Reshaping a minibinder against an archaeal TfoX domain

The surface covered by the binder was a patch of strands and loops on an archaeal TfoX N-terminal domain-containing protein, where aromatic and sulfur-containing side chains lay among several lysines. The binder was a helical miniprotein of 90 residues. All structures and binding effects described here were computed, and none was measured.

Target sequence: MKNLRVRLETEILSWPNVTTKKMYGCPCYKYNEKLFAFLVTDGVVLTKTSELDKIKLSKEFIIKPFQAATKTMKGWPQIPLDETSDLKKIIAFIKKSYNQSTVME

Starting binder sequence: QQLQQQQRKELIQKLKDFLKFVRKNDKNKKAIKLIKKMIKVVEKNDEDEEEQMNELYDKAEKYLSPKSLAKLRSIMESRMINIFLSEAQQ

Predicted structure:
Amino acid sequence: MKNLRVRLETEILSWPNVTTKKMYGCPCYKYNEKLFAFLVTDGVVLTKTSELDKIKLSKEFIIKPFQAATKTMKGWPQIPLDETSDLKKIIAFIKKSYNQSTVME
Amino acid sequence: QQLQQQQRKELIQKLKDFLKFVRKNDKNKKAIKLIKKMIKVVEKNDEDEEEQMNELYDKAEKYLSPKSLAKLRSIMESRMINIFLSEAQQ
């Protein structure tokens, strides 16, 4: 699991103008201060996912909206991440969230 | 302002409940001390509260069992989301 997280982060940080900050143990990734993804214990949460991309995601993964306590973030799909995960597929969807953050103003 | 005060009271209560859990399950004096400091930081409500909480979280992580750490992380994720939502509204 630790190696998976390092490989993910290495790729994400290679993208233009990406910064990272750890908040309560969760690595968060921003394009020019616009959050596009963060890592949780067993998943990746995308914060700039279009409805079309959510449909594509649901065809590849069993996704759920991110939940914290009693709050459900319907616009923030959570992708499961474990040792068997296809990192190339997951990175491709993180990249779509990143791309969306580059056009939002 | 009343919403932020209520959220603060809820966080303090959750941390106090978590402290009771850690005393029973981890029995780790360093972890207990750090969580007590977290409660104090939230009660004090200084401008650098978030930075202090992050530092205390990182230190406490080293002394908590996986189960206890997962509980603390769940508490702090709710606060993290509130921060991110506030930033997104700007």

In the starting model, the binder's Met53, Asn54 and Tyr57 on helix 3, with Met76 on helix 4, gathered around Tyr24 in a target loop. Further along helix 4, Met80, Ile81, Phe84 and Leu85 covered a hydrophobic area that included target Met23, Leu35, Phe66 and Trp76. Each mutant was made from the best design so far, called the baseline, and compared with it.

The first swap, tyrosine 57 to arginine, was predicted to be detrimental to binding. The binder's tyrosine had rested against target Tyr24 and hydrogen bonded to its backbone. The mutant could not be placed reliably on the target, perhaps because a flexible, charged chain was a poor substitute for a flat ring.

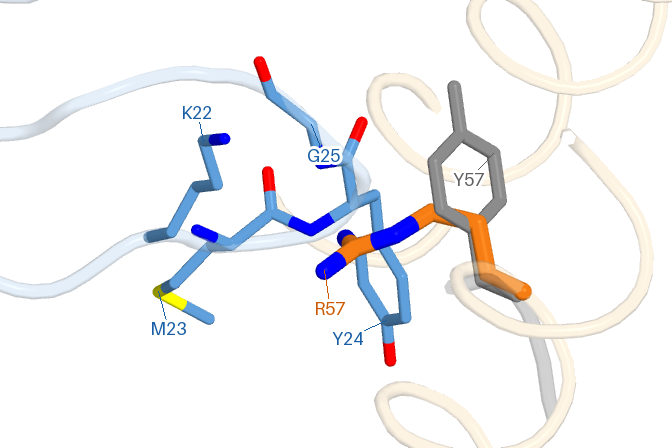
Tyrosine 57 to arginine, overlaid on the baseline pose near target Met23, Tyr24 and Gly25, with the old side chain gray, the new one orange and target residues blue. Each close-up shows one of several predicted models, with close polar atoms joined by dashes; only those that persist from model to model count as bonds in the text.

Changing arginine 79 to tyrosine, on helix 4, cost predicted affinity. The arginine had only grazed target Tyr24, yet the mutant had no dependable docking position. So slight a contact did not explain the loss.

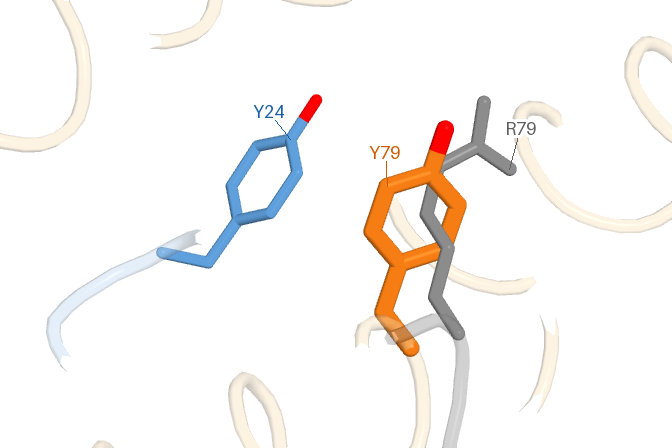
Arginine 79 to tyrosine, beside target Tyr24.

The mutant combining arginine 73 to tyrosine with glutamate 77 to phenylalanine underperformed the baseline in modelled binding. On helix 4, Arg73 had hydrogen bonded to target Thr41, while Glu77 had brushed target Cys26, Val40, Phe66 and Ala68. The mutant's placement was uncertain. Two large rings may have been hard to accommodate, but neither was tested alone.

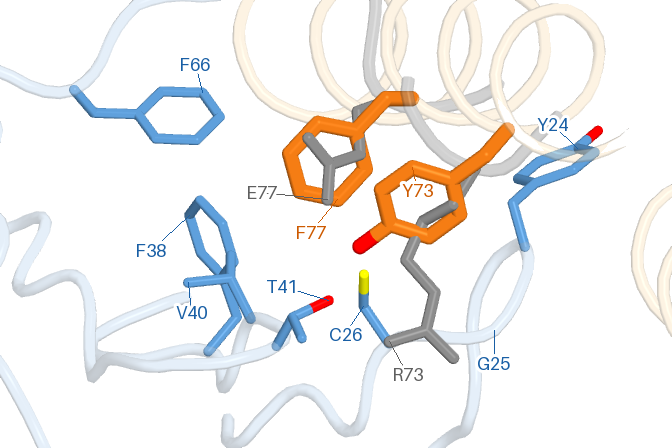
Arginine 73 to tyrosine and glutamate 77 to phenylalanine, near target Cys26, Val40, Thr41 and Phe66.

Together, glutamate 51 to aspartate and methionine 53 to leucine were predicted to be highly beneficial, and this mutant became the baseline. Binder position 51 made no lasting contact with either side chain. Leu53 lay against target Tyr24 as methionine had, and the binder's Phe84 gained a contact with target Cys26. The less flexible leucine may have given Tyr24 a firmer seat, although the two swaps were not separated.

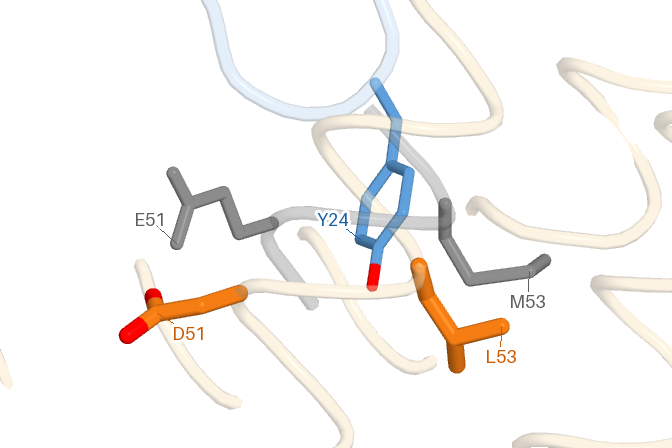
Glutamate 51 to aspartate and methionine 53 to leucine, with target Tyr24.

With arginine 8 to glutamine, phenylalanine 84 to glutamate and leucine 85 to glutamate, predicted affinity fell. Position 8, on helix 1, had no stable contact before or after. The binder's Phe84 had reached target Met23, Cys26, Cys28, Leu35, Phe38 and Trp76, of which glutamate kept only Leu35 and Trp76. Glu84 and Glu85 formed salt bridges to target Lys48 and Lys71 respectively, apparently too little to repay the lost packing.

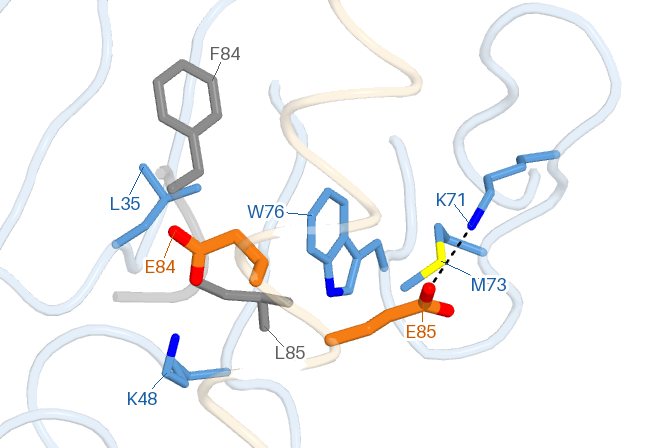
Phenylalanine 84 and leucine 85 to glutamate, with the earlier binder overlaid on the mutant's pose, near target Leu35, Lys48, Lys71, Met73 and Trp76.

A mutant carrying leucine 53 to methionine, isoleucine 81 to valine and glutamate 87 to aspartate fell far short of the baseline in computed binding. Met53 still met target Tyr24, and Val81 still met target Phe66 and Ala68. The shorter Asp87, however, lost the salt bridge to target Lys30 and the backbone hydrogen bond to target Leu35. Reduced reach and the reversal at position 53 could both have contributed.

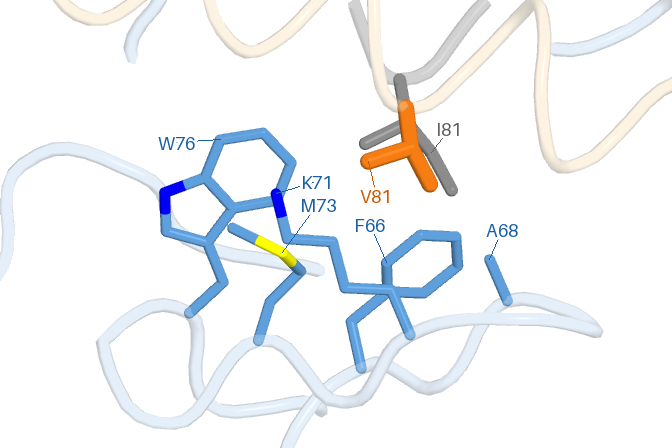
Isoleucine 81 to valine, near target Phe66, Ala68 and Trp76.

Phenylalanine 84 to asparagine was predicted to be severely detrimental. The small amide stayed against target Leu35 and Trp76 but gave up Met23, Cys26, Cys28 and Phe38. Because this swap came alone, it suggested that the baseline relied on the ring to fill that hydrophobic site.

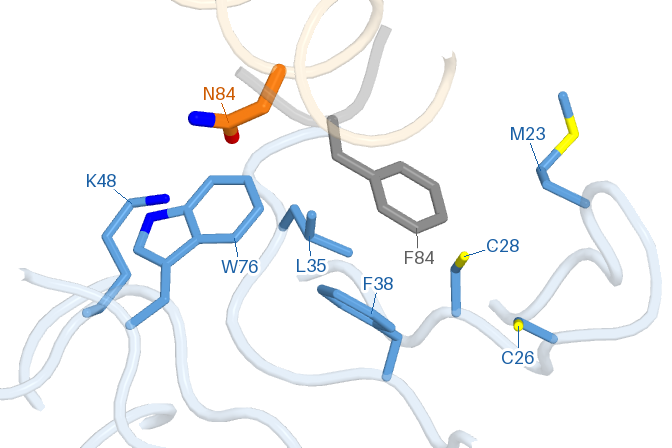
Phenylalanine 84 to asparagine, among target Met23, Cys26, Cys28, Leu35, Phe38 and Trp76.

Phenylalanine 84 to glutamate, made alone, lowered predicted affinity. Glutamate surrendered the same packing as asparagine but paired with target Lys48, which may explain the milder penalty. The binder also shifted, bringing its Ser74 into a hydrogen bond with the backbone of target Ala69 and its Glu77 against target Phe66.

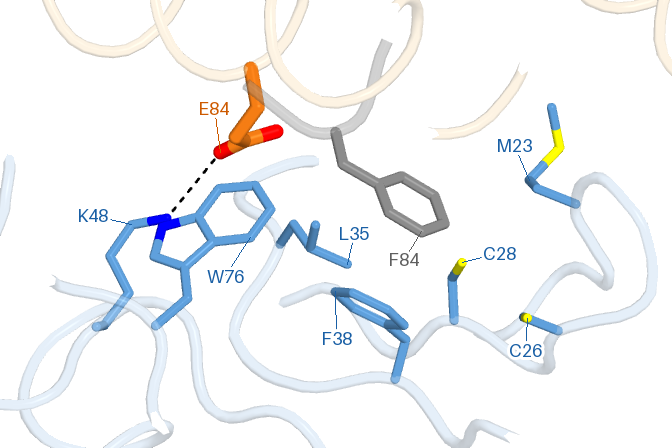
Phenylalanine 84 to glutamate, near target Met23, Leu35, Phe38, Lys48 and Trp76.

The mutant with aspartate 58 to isoleucine, glutamate 87 to asparagine and alanine 88 to threonine greatly underperformed the baseline in modelled binding. Asp58 had scarcely reached target Gly25, but Glu87 had held target Lys30 and Leu35, and Ala88 had touched Leu35 and hydrogen bonded through its backbone to target Lys48. None of the replacements kept a steady contact, suggesting that the end of helix 4 had come loose.

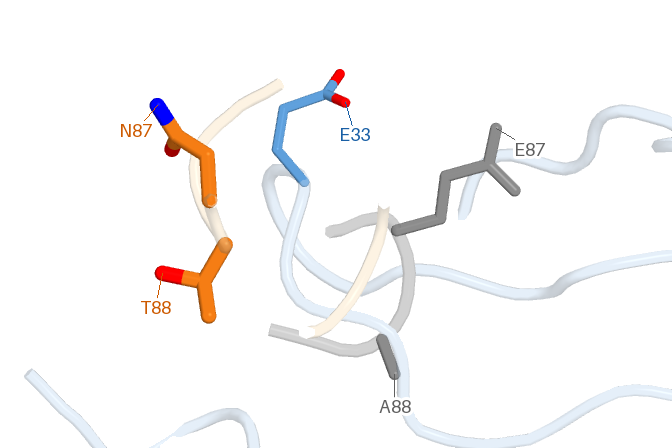
Glutamate 87 to asparagine and alanine 88 to threonine, with the earlier binder overlaid on the mutant's pose, near target Glu33.

Asparagine 54 to serine, methionine 76 to serine and isoleucine 81 to proline were jointly predicted to be very harmful. Asn54 had hydrogen bonded to the target backbone at Lys22 and Tyr24, Met76 had flanked target Tyr24, and Ile81 had covered target Phe66 and Ala68. No convincing complex emerged. The serines were probably too short to replace these contacts, and proline, which lacks a backbone amide hydrogen, may have distorted helix 4.

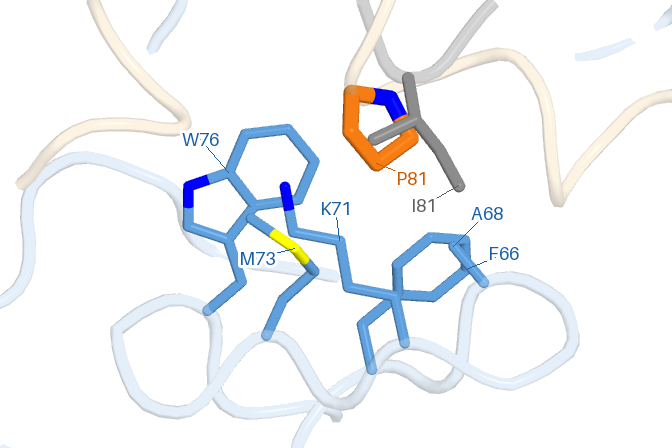
Isoleucine 81 to proline, near target Phe66, Ala68 and Trp76.

As a result of leucine 85 to glutamate, predicted affinity was gained, and the swap joined the baseline. Glutamate preserved leucine's contacts with target Met73 and Trp76 while adding a salt bridge to target Lys71. Its methylene groups evidently supplied enough packing, leaving the charged tip free to meet the lysine. The earlier triple mutant containing this swap had hidden its benefit.

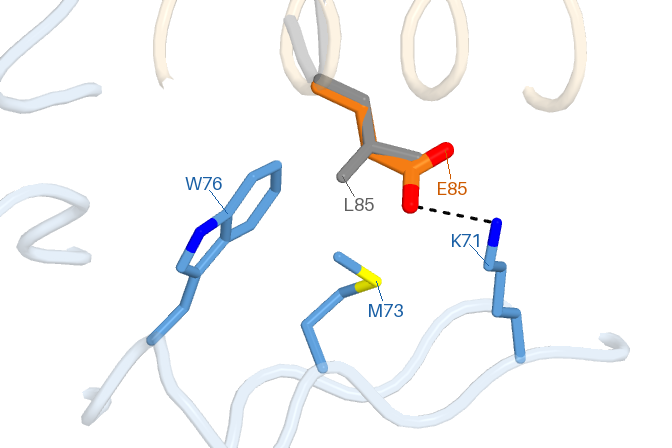
Leucine 85 to glutamate, beside target Lys71, Met73 and Trp76.

The mutant combining glutamine 7 to glutamate, glutamate 77 to leucine and phenylalanine 84 to glutamate outperformed the baseline in computed binding, and all three swaps were kept. Position 7, on helix 1, had no persistent contact in either form. Glu77 had met target Ala68 and the backbone of Ala69, whereas Leu77 settled against target Cys26 and Phe66. Glu84 again kept only target Leu35 and Trp76 from the ring's contacts. The binder shifted, and its Lys14 and Ser74 gained hydrogen bonds to target Thr70 and the Ala69 backbone respectively.

Glu84 alone had earlier brought binder position 77 against target Phe66, so a plausible reading was that leucine suited this shifted arrangement better than a charged residue. Leu77 was never tested alone, however, and the credit belonged to the combination.

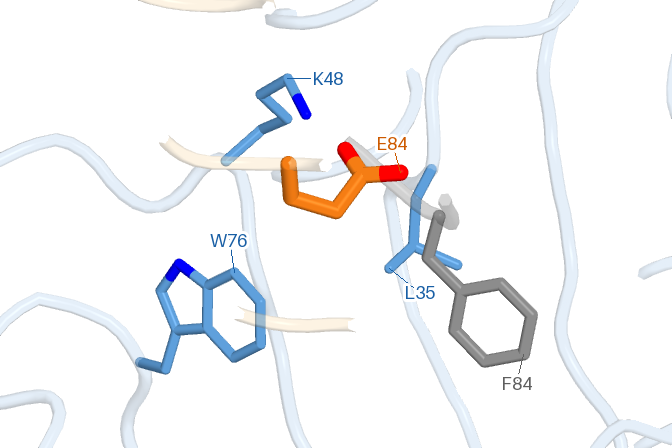
Phenylalanine 84 to glutamate, with the earlier binder overlaid on the mutant's pose, near target Leu35, Lys48 and Trp76.

Asparagine 54 to glutamate was predicted to be detrimental. Glutamate lay against target Met23 and Tyr24 and kept the hydrogen bond to the Tyr24 backbone, but lost the one to Lys22. The salt bridge between binder Asp51 and target Lys21 also disappeared. An amide can both donate and accept hydrogen bonds, which probably matched this stretch of backbone better than a carboxylate that can only accept.

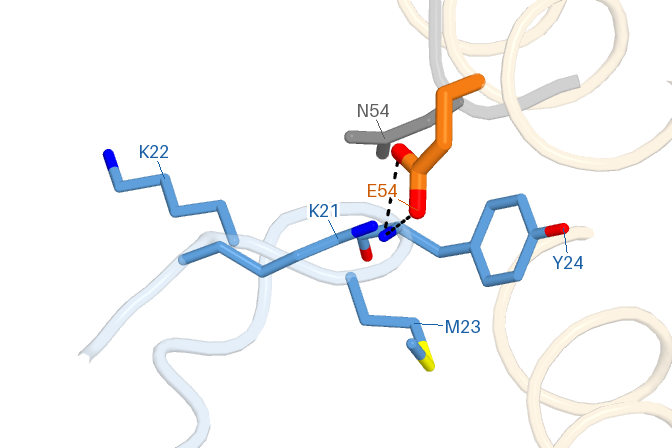
Asparagine 54 to glutamate, beside target Lys21, Lys22, Met23 and Tyr24.

With asparagine 54 to arginine and tyrosine 57 to glutamine, much predicted affinity was lost. Both new side chains touched target Tyr24, but neither retained its predecessor's hydrogen bonding to the target backbone. Arg54 also put a positive charge close to target Lys21, which lost its salt bridge to binder Asp51. Repulsion may therefore have compounded the missing bonds.

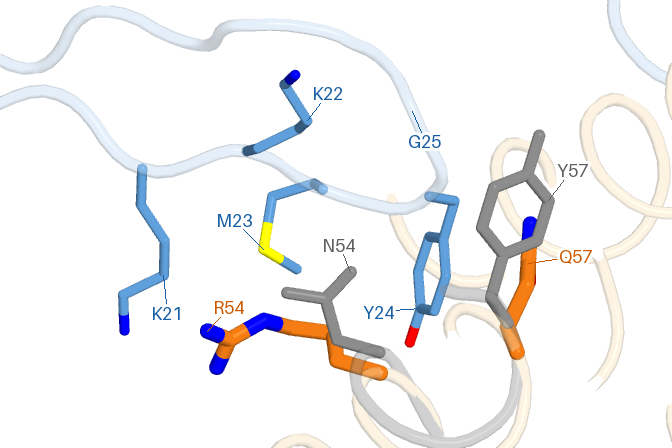
Asparagine 54 to arginine and tyrosine 57 to glutamine, along target Lys21 through Gly25.

The mutant bearing tyrosine 57 to isoleucine, serine 74 to alanine and methionine 76 to tryptophan trailed far behind the baseline in modelled binding, with no trustworthy placement. Tyr57 and Met76 had both lain against target Tyr24, and Ser74 had bonded to the backbone of target Ala69. Removing a ring and adding bulk nearby may have spoiled the seat for Tyr24, while alanine lacked serine's hydroxyl. The share of each swap was unknown.

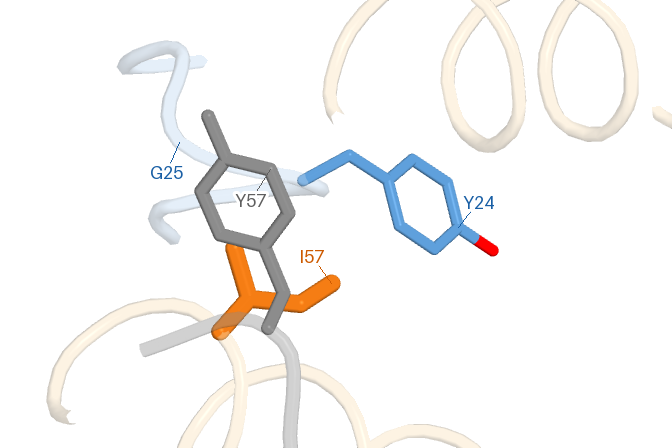
Tyrosine 57 to isoleucine, beside target Tyr24 and Gly25.

Tyrosine 57 to phenylalanine was predicted to be about neutral, and the baseline kept its tyrosine. Phenylalanine still rested on target Tyr24 but could not hydrogen bond to its backbone, which instead engaged the binder's Arg73. The ring thus seemed to matter more than the hydroxyl, although the new bond may have compensated.

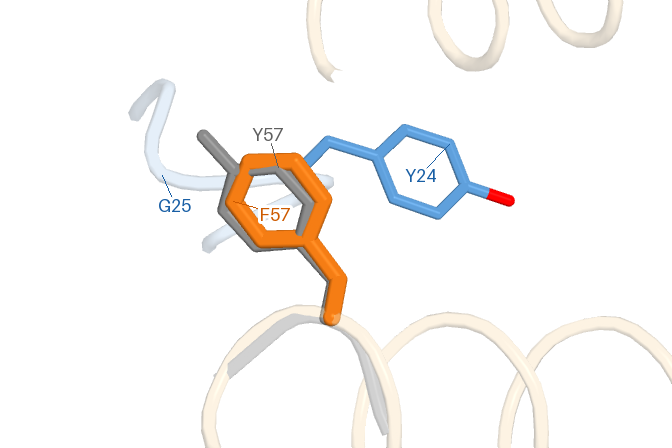
Tyrosine 57 to phenylalanine, beside target Tyr24 and Gly25.

The best design overall carried glutamine 7 to glutamate, glutamate 51 to aspartate, methionine 53 to leucine, glutamate 77 to leucine, phenylalanine 84 to glutamate and leucine 85 to glutamate. It was predicted to bind far better than the starting design, and its interface was modelled with confidence.

Final binder sequence: QQLQQQERKELIQKLKDFLKFVRKNDKNKKAIKLIKKMIKVVEKNDEDEEDQLNELYDKAEKYLSPKSLAKLRSIMLSRMINIEESEAQQ

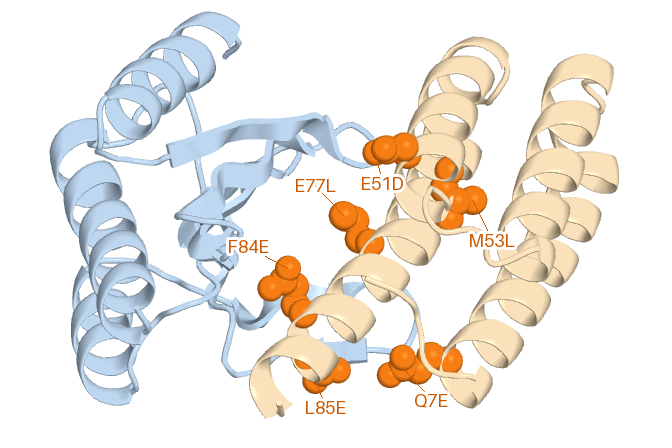
The whole final complex, with the target pale blue, the binder pale orange and side chains that differ from the start shown as orange spheres.

The predictions favored a binder that enclosed target Tyr24 with leucine at position 53, an aromatic ring at 57 and methionine at 76. Asparagine at 54 suited the neighboring target backbone, and aspartate at 51 paired with target Lys21 in the final pose. Along helix 4, they favored hydrophobic side chains at 77, 80 and 81 over target Cys26, Phe38 and Phe66, with glutamate at 85 facing target Lys71. Position 84 depended on context: phenylalanine was preferred in the original pose, and glutamate was part of a gain only alongside Glu7, Leu77 and Glu85.

The predictions disfavored a charge at binder position 54, loss of the ring at 57, tyrosine at 79 and an unaccompanied polar swap at 84. On the weaker evidence of combined swaps, they also argued against proline within helix 4 and against shortening Glu87 while it anchored the end of that helix.